Q: What surface of the target does this binder cover?

A: The target is agmatinase from Streptomycetaceae, and the binder, a nanobody, lies across a patch where loops and strands meet helices. The patch mixes aromatic rings, aliphatic side chains and polar groups. Every structure and outcome here is a computational prediction, and none comes from an assay.

Q: The target sequence is: MAISVQVRTFTGTTETTCTHPAVAAVCSRAANEKLPLLGLIDPYDDTVFNCSQLRALIPELRALANDSAADEAEAVRGILALTAQVERQPHRYLVFNGD

The starting nanobody is: QVQLVESGGGLVQPGGSLRLSCVASGFTFSSFSSSDMGWFRQAPGKEREGLSRISPGSDSATSYSDSVKGRFTISRDNAKNTVYLQMNSLKPEDTAVYYCARFVESIFGPYQYIYWGQGTQVTVSS

Here is the predicted structure of the unmutated complex.
């Protein structure tokens, strides 16, 4: 089961994708820890976060990275790069694309 | 209640220009001045396509689809509850019904509610 993370525009166009294989493990751990935002990711569908939600999302990502295996920390760094992209341009979304 | 009324459509030759207007009524001025606004279009037999979006703030940040970037310009006048679409260098493939849109973002996840106008026809033909 794979989850990708995407930056999408308001028209639905995907600008950037992170396909790191450990993303699914990061999301599973977020669900097990019942994180307020990352714990809501649906591994079987799209889960969309807007720019204003990133303010709460980024600390959750950093907390996951602090207690993770190296591959999960690498996946988190990839996701954080996409959060920075969403913050730099208007009307973008961070999308977790589940299977 | 919420009404978005587009105007300014019509028949134009390729390479021509049109300016569309959208006046919002039937809700408070605070609803308009705090909402992202945008333009969509739908050609016969095709899915509705997003063209442009504009934020409410003083900087009024804008975004465009690749199909119209550089040719179309969105703007807004909050005092008049109006959003505009300046369309330049029009092509036959721009022929469509153009809809004004108001975006209302949900507090959870991907739910965006989009309120649509009735549409205005733009026909680009020689």
């Amino acid at each position: 089961m794979a989850i990708s993370v995407q930056v999408r525009t308001f028209t639905g166009t995907t600008e950037t994708t992170c396909t790191h294989p450990a993303v699914a493990a990061v999301c599973s751990r977020a669900a097990n820890e019942k994180l307020p935002l990352l714990g809501l990711i649906d591994p079987y569908d799209d889960t969309v976060f807007n720019c204003s939600q990133l303010r709460a999302l980024i600390p959750e990502l950093r907390a996951l990275a602090n207690d993770s295996a190296a591959d999960e920390a690498e996946a988190v760094r990839g996701i954080l790069a996409l959060t920075a992209q969403v913050e730099r341009q208007p009307h973008r979304y961070l999308v977790f694309n589940g299977d | 209640q919420v009404q978005l009324v587009e105007s300014g459509g019509g028949l134009v030759q390729p390479g021509g220009s049109l300016r569309l207007s959208c006046v919002a009524s039937g809700f408070t001025f605070s609803s308009f001045s705090s909402s992202d606004m945008g333009w969509f279009r739908q050609a016969p037999g095709k899915e509705r396509e997003g063209l442009s979006r504009i934020s409410p703030g003083s900087d009024s940040a804008t975004s465009y689809s690749d199909s119209v970037k550089g040719r179309f310009t969105i703007s807004r006048d909050n005092a008049k509850n109006t959003v505009y679409l300046q369309m330049n260098s029009l092509k036959p493939e721009d022929t469509a019904v153009y809809y004004c849109a108001r975006f209302v973002e949900s507090i959870f996840g991907p739910y965006q509610y989009i309120y649509w106008g009735q549409g205005t026809q733009v026909t680009v033909s020689s």

With each chain numbered sequentially, rather than by an antibody scheme, where do they meet?

A: In the binder's CDR2, Arg53 rests against target Phe10 and His91 and hydrogen-bonds to Tyr93. Binder Ser55 bonds to target His91, and binder Ala61 sits against Pro90. Framework Ser63 contacts target Phe10 and His91, bonding to the latter. From CDR3, Glu105 and Gln112 both hydrogen-bond to target Tyr93. Each mutant is built on and compared with the reference, meaning the best design so far, and all swaps are in the binder.

Q: What happens with R53T in CDR2 and P110Y in CDR3?

A: Predicted affinity decreases sharply, and the mutant cannot be placed reliably. Threonine probably lacks the reach of Arg53 toward the target's rings, while tyrosine adds bulk where Pro110 grazes target Val48. Either could be responsible.

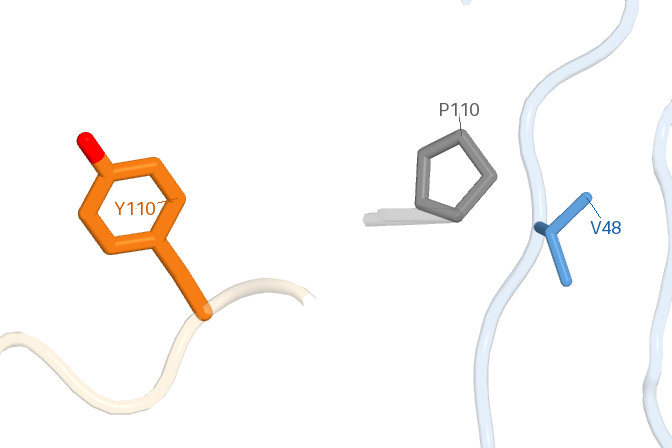
P110Y near target Val48, with the mutant laid onto the reference pose, the old side chain gray, the new one orange and the target blue. Each close-up shows one of several predicted models, with close polar atoms joined by dashes; the discussion ignores those that don't recur across predictions.

Q: And R53S and T62N in CDR2, with G109F and P110L in CDR3?

A: This mutant ranks far lower, with no dependable binding geometry. Binder Thr62, Gly109 and Pro110 only skim the target in the reference, so losing the arginine's contacts is a plausible cause, though the larger CDR3 residues may also interfere.

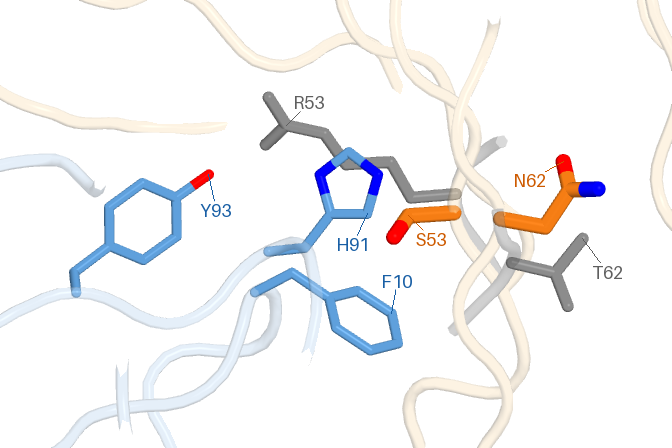
R53S and T62N beside target Phe10, His91 and Tyr93.

Q: What about R53S with I54D, F103I and G109H?

A: The set is predicted to impair binding severely, leaving the pose uncertain. Besides removing the arginine, it alters light contacts from binder Ile54, Phe103 and Gly109 to target His91, Phe10 and Gln53, respectively. Their effects cannot be separated.

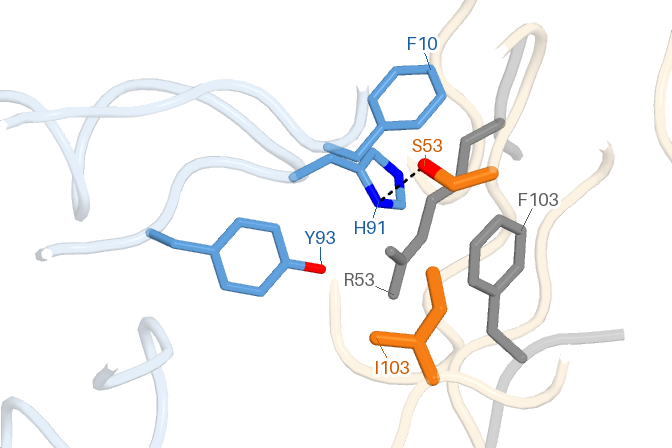
R53S and F103I with target Phe10, His91 and Tyr93.

Q: How does R53D with E105Y fare?

A: It is computed to be highly unfavorable, and no convincing complex emerges. Both original side chains hydrogen-bond to target Tyr93, so reversing one charge and replacing the other with a ring may disturb that anchor from both loops.

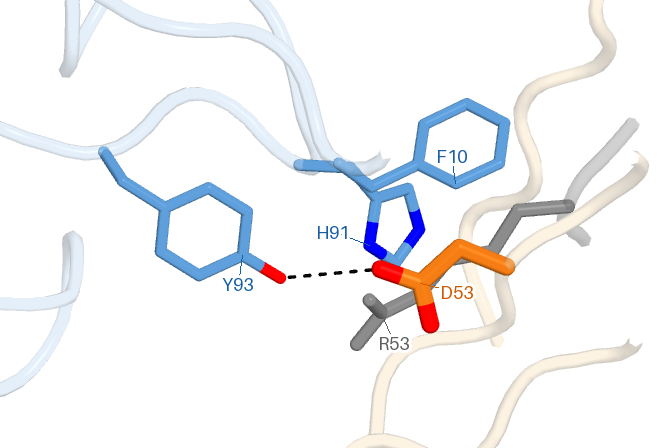
R53D alongside target Phe10, His91 and Tyr93.

Q: Suppose only CDR3 changes, through F103W, E105I, I107L and G109E?

A: Predicted affinity decreases greatly, without a trustworthy pose to inspect. Isoleucine's side chain cannot reproduce the bond from Glu105 to target Tyr93, which may matter. The other swaps affect glancing contacts with target Phe10 and Gln53.

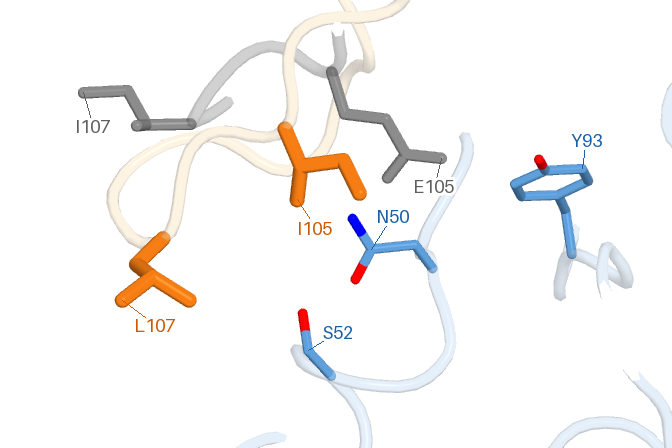
E105I and I107L near target Asn50, Ser52 and Tyr93.

Q: What do G109V and Q112V, both in CDR3, do?

A: They are predicted to improve binding, and this mutant becomes the reference. Where Gly109 only brushes target Gln53, Val109 makes a backbone hydrogen bond to it. Val112 gives up the glutamine's bond to target Tyr93 but still leans on that residue, and binder Asp36 gains a bond to target His91. Valine is less flexible than glycine and may steady the loop, although neither swap can be credited alone.

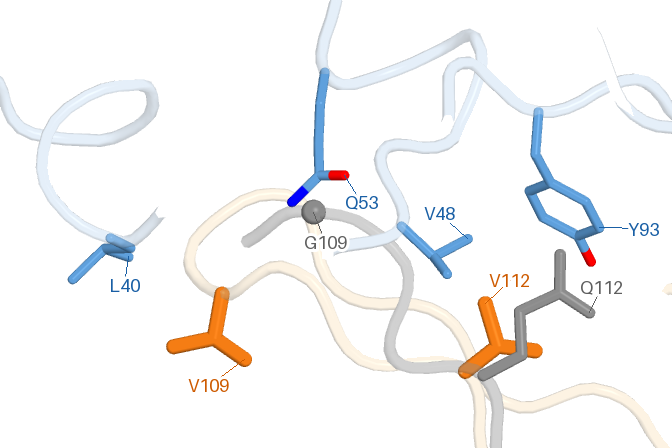
G109V and Q112V with target Leu40, Val48, Gln53 and Tyr93, the old binder laid onto the new pose.

Q: From there, what of R53D, S55G, S106I and F108L?

A: The mutant ranks far lower and has no reliable placement. It removes the CDR2 side chains that bond to target Tyr93 and His91. Isoleucine might also distort the backbone at binder Ser106, which in this reference bonds to target Asn50 and Gln53.

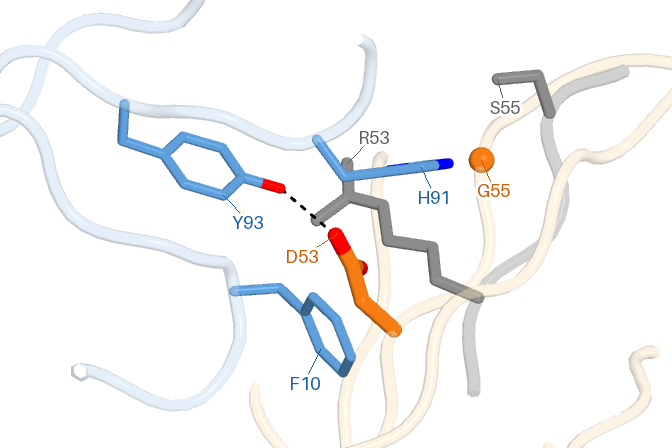
R53D and S55G beside target Phe10, His91 and Tyr93.

Q: And S106F with P110G?

A: Predicted affinity decreases. Pro110 in the reference nestles against target Leu40, Thr47 and Phe49, whereas glycine merely grazes Val48. Phe106 makes no lasting contact, so the serine's backbone bonds go, as does the bond from binder Val109 to target Gln53. New contacts from binder Phe103 to target Phe10 and binder Glu105 to target Asn50 apparently fail to compensate.

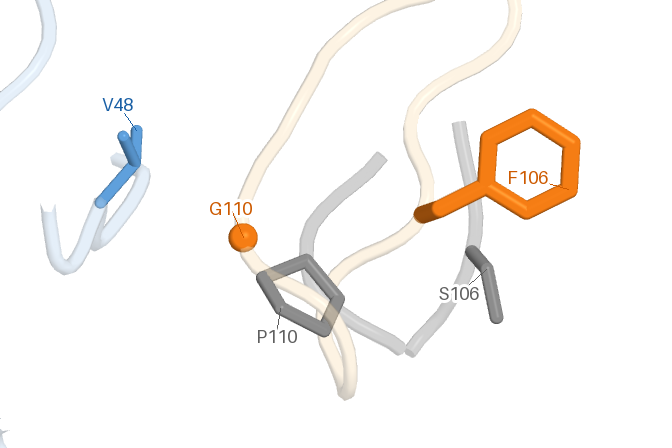
P110G and S106F near target Val48, the old binder laid onto the new pose.

Q: How about R53I and E105S?

A: The pair is computed to be unfavorable. Ile53 still lies against target Phe10 and His91, and Ser105 bonds to target Asn50, but both positions lose their bonds to Tyr93. Binder Pro110 gains a backbone bond with target Val48, while binder Asp36 and Ser106 lose their bonds to His91 and Asn50, respectively. Nonpolar contact may replace only part of what arginine provides.

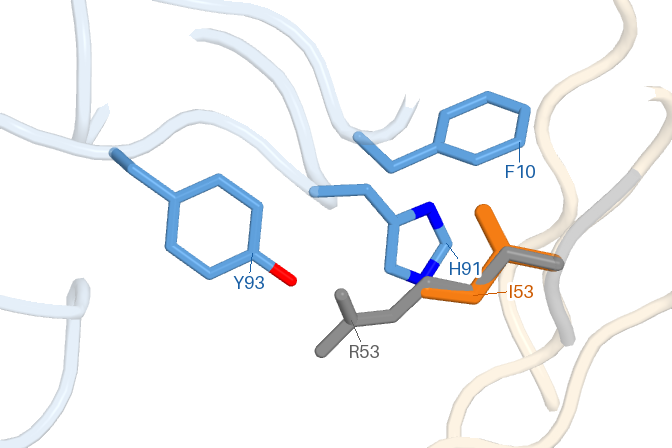
R53I with target Phe10, His91 and Tyr93.

Q: What comes of I107D and F108L in CDR3?

A: Predicted affinity is essentially unchanged, so the reference stays. Asp107 turns a faint contact with target Ser52 into a hydrogen bond, and Leu108, like the phenylalanine, only skirts target Leu37, Leu40 and Gln53. The cost of stripping water from aspartate may offset the new bond.

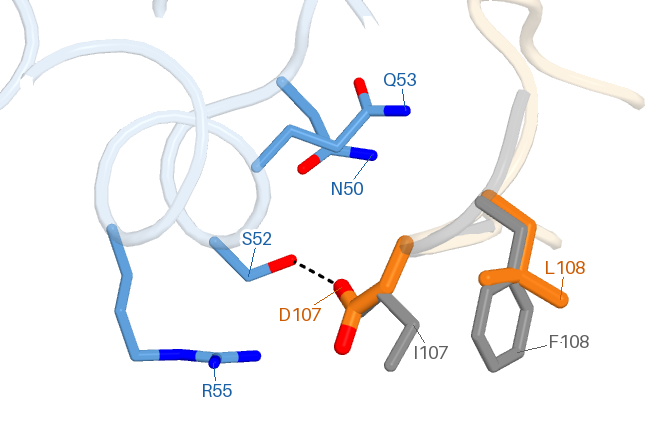
I107D and F108L near target Asn50, Ser52, Gln53 and Arg55.

Q: And S55R, S106T, V109Y and Y111F?

A: Together they are predicted to impair binding heavily, and the pose is unresolved. Arginine may be too long for the spot where Ser55 bonds to target His91. The swaps at binder positions 106 and 109 could also upset backbone bonds to target Gln53.

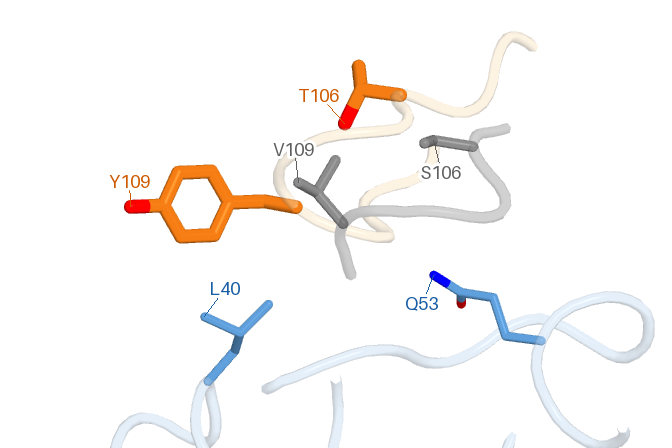
V109Y and S106T with target Leu40 and Gln53, the mutant laid onto the reference pose.

Q: Where do I54Q, F108T, P110Y and Y111D lead?

A: That mutant ranks lower. Tyr110 contacts target Val48 instead of the proline's Leu40, Thr47 and Phe49, Asp111 loses a slight touch on Val48, and Gln54 remains marginal beside target His91. The backbones of binder Ile107 and Thr108 now bond to target Gln53, but binder Ser106 loses its bonds, suggesting a loop shifted into a poorer fit.

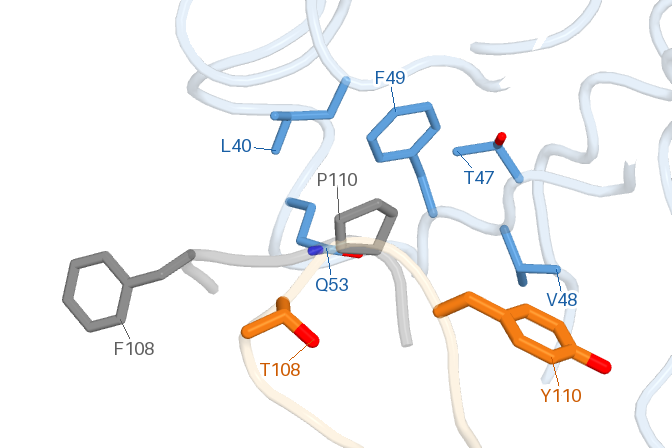
P110Y and F108T beside target Leu40, Thr47, Val48, Phe49 and Gln53.

Q: What about R53L, S55N, S106R and F108L?

A: Predicted affinity decreases steeply, with no credible docking. Leucine cannot supply the arginine's side-chain bond to target Tyr93, and both replaced serines take part in hydrogen bonds to the target, so several losses may add up.

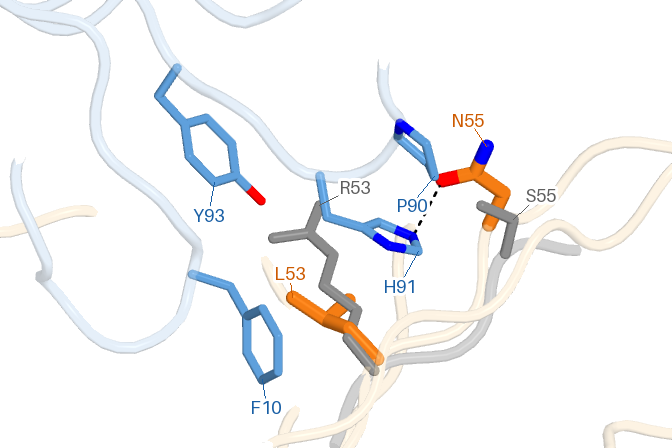
R53L and S55N with target Phe10, Pro90, His91 and Tyr93.

Q: And R53K, F103S, E105R and F108D?

A: These are computed to be strongly unfavorable, and the binder's position is indeterminate. Lysine keeps the charge of Arg53 but lacks the flat guanidinium group that suits aromatic rings. E105R reverses a charge beside target Asn50 and Tyr93, so lysine cannot take the blame alone.

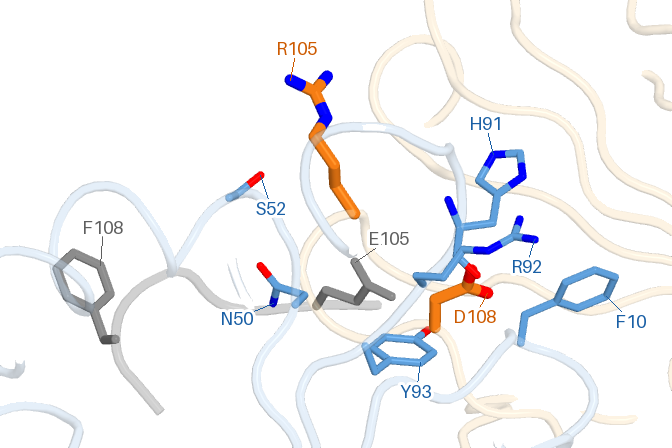
E105R and F108D with target Phe10, Asn50, Ser52, His91, Arg92 and Tyr93, the mutant laid onto the reference pose.

Q: How do S106D, F108E, V109I and I114L in CDR3 compare?

A: Predicted affinity increases, and all four swaps enter the reference. Asp106 keeps the backbone bonds to target Asn50 and Gln53, and Ile109 keeps its own to Gln53. Glu108 stays peripheral, adding a faint touch on target Pro36, while binder position 114 remains out of regular contact. Such similar contacts do not explain the gain.

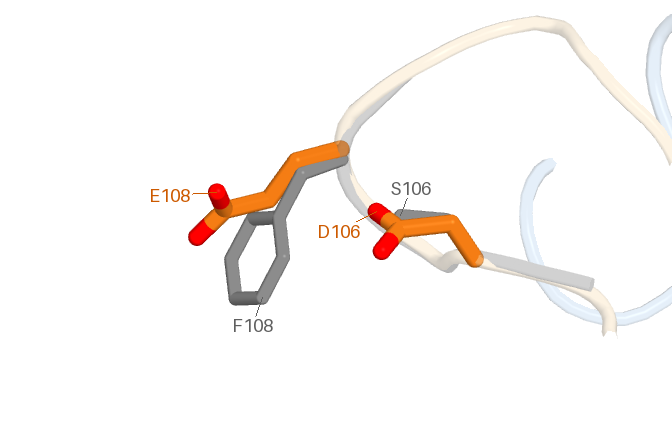
S106D and F108E, with no target residue close enough to be drawn.

Q: What happens with I54T, T62S, I107V and P110G?

A: The mutant ranks far lower, and its pose cannot be trusted. The first three positions have only light contacts in the reference. The likeliest cause is glycine, which removes both the proline's rigidity and its fit against target Leu40, Thr47 and Phe49.

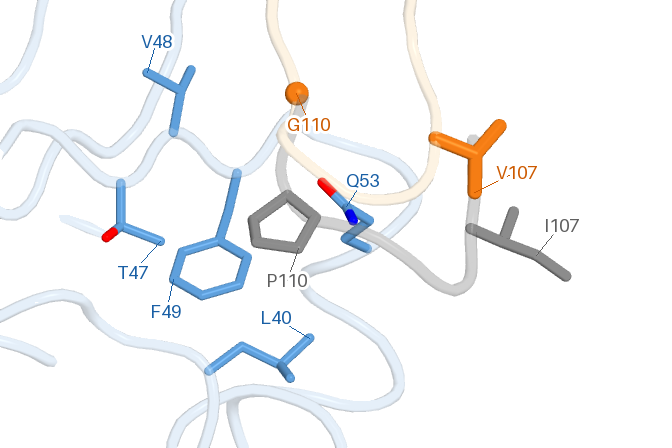
P110G and I107V near target Leu40, Thr47, Val48, Phe49 and Gln53.

Q: And T28S in CDR1, P56A in CDR2, and Y111K and Y113K in CDR3?

A: The combination is predicted to improve binding and becomes the reference. Where Tyr111 only brushes target Val48, Lys111 forms a backbone-to-backbone hydrogen bond with it. Binder Pro110 does likewise, and binder Val112 settles against Val48 too. Binder Glu105 trades its bond to target Tyr93 for one to Ser52, and binder Asp36 loses its bond to His91. The other swapped positions have no persistent contact before or after. Closer pairing with the target strand may explain the gain, but no single swap is isolated.

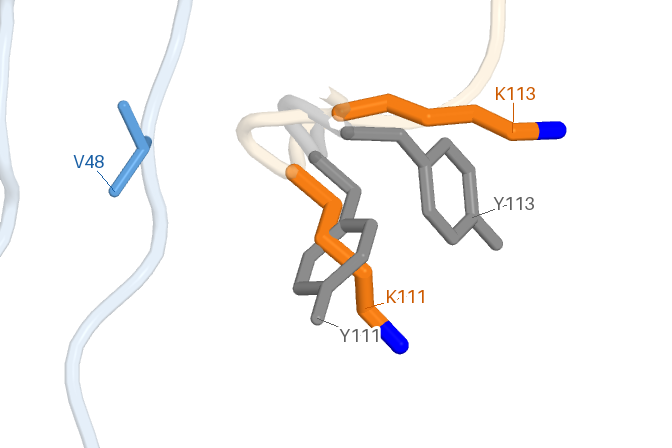
Y111K and Y113K with target Val48.

Q: Which design is best overall?

A: This last reference ranks far higher than the start, with moderate confidence in its predicted interface. It carries T28S, P56A, S106D, F108E, G109I (by way of valine), Y111K, Q112V, Y113K and I114L.

Its sequence is: QVQLVESGGGLVQPGGSLRLSCVASGFSFSSFSSSDMGWFRQAPGKEREGLSRISAGSDSATSYSDSVKGRFTISRDNAKNTVYLQMNSLKPEDTAVYYCARFVEDIEIPKVKLYWGQGTQVTVSS

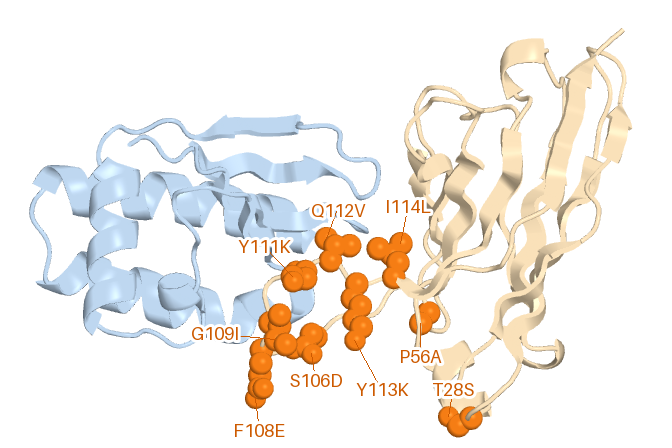
The whole final complex, with the target pale blue, the binder pale orange and side chains that differ from the start as orange spheres.

Q: So what does this target want from a binder?

A: Around target Phe10, Pro90, His91 and Tyr93, the predictions favor binder Arg53, which combines ring contact with a hydrogen bond, accompanied by small residues: Ser55, Ala61 and Ser63. The last two are never varied, so their case rests on contacts alone.

In CDR3, they favor a backbone that bonds to target Val48, Asn50 and Gln53. On the binder, that goes with aspartate at 106, a branched aliphatic residue at 109, proline at 110 against target Leu40, Thr47 and Phe49, and lysine at 111. Compact, nonpolar Val112 suits target Val48 and Tyr93, while Glu105 offers polar reach toward target Asn50 and Ser52.

The predictions disfavor replacing binder Arg53, Ser55, Glu105 or Pro110, placing bulky or beta-branched residues at 106, and placing aromatic rings at 109. Every mutant with such a swap ranks lower, though each also carries other swaps, so these preferences remain inferences.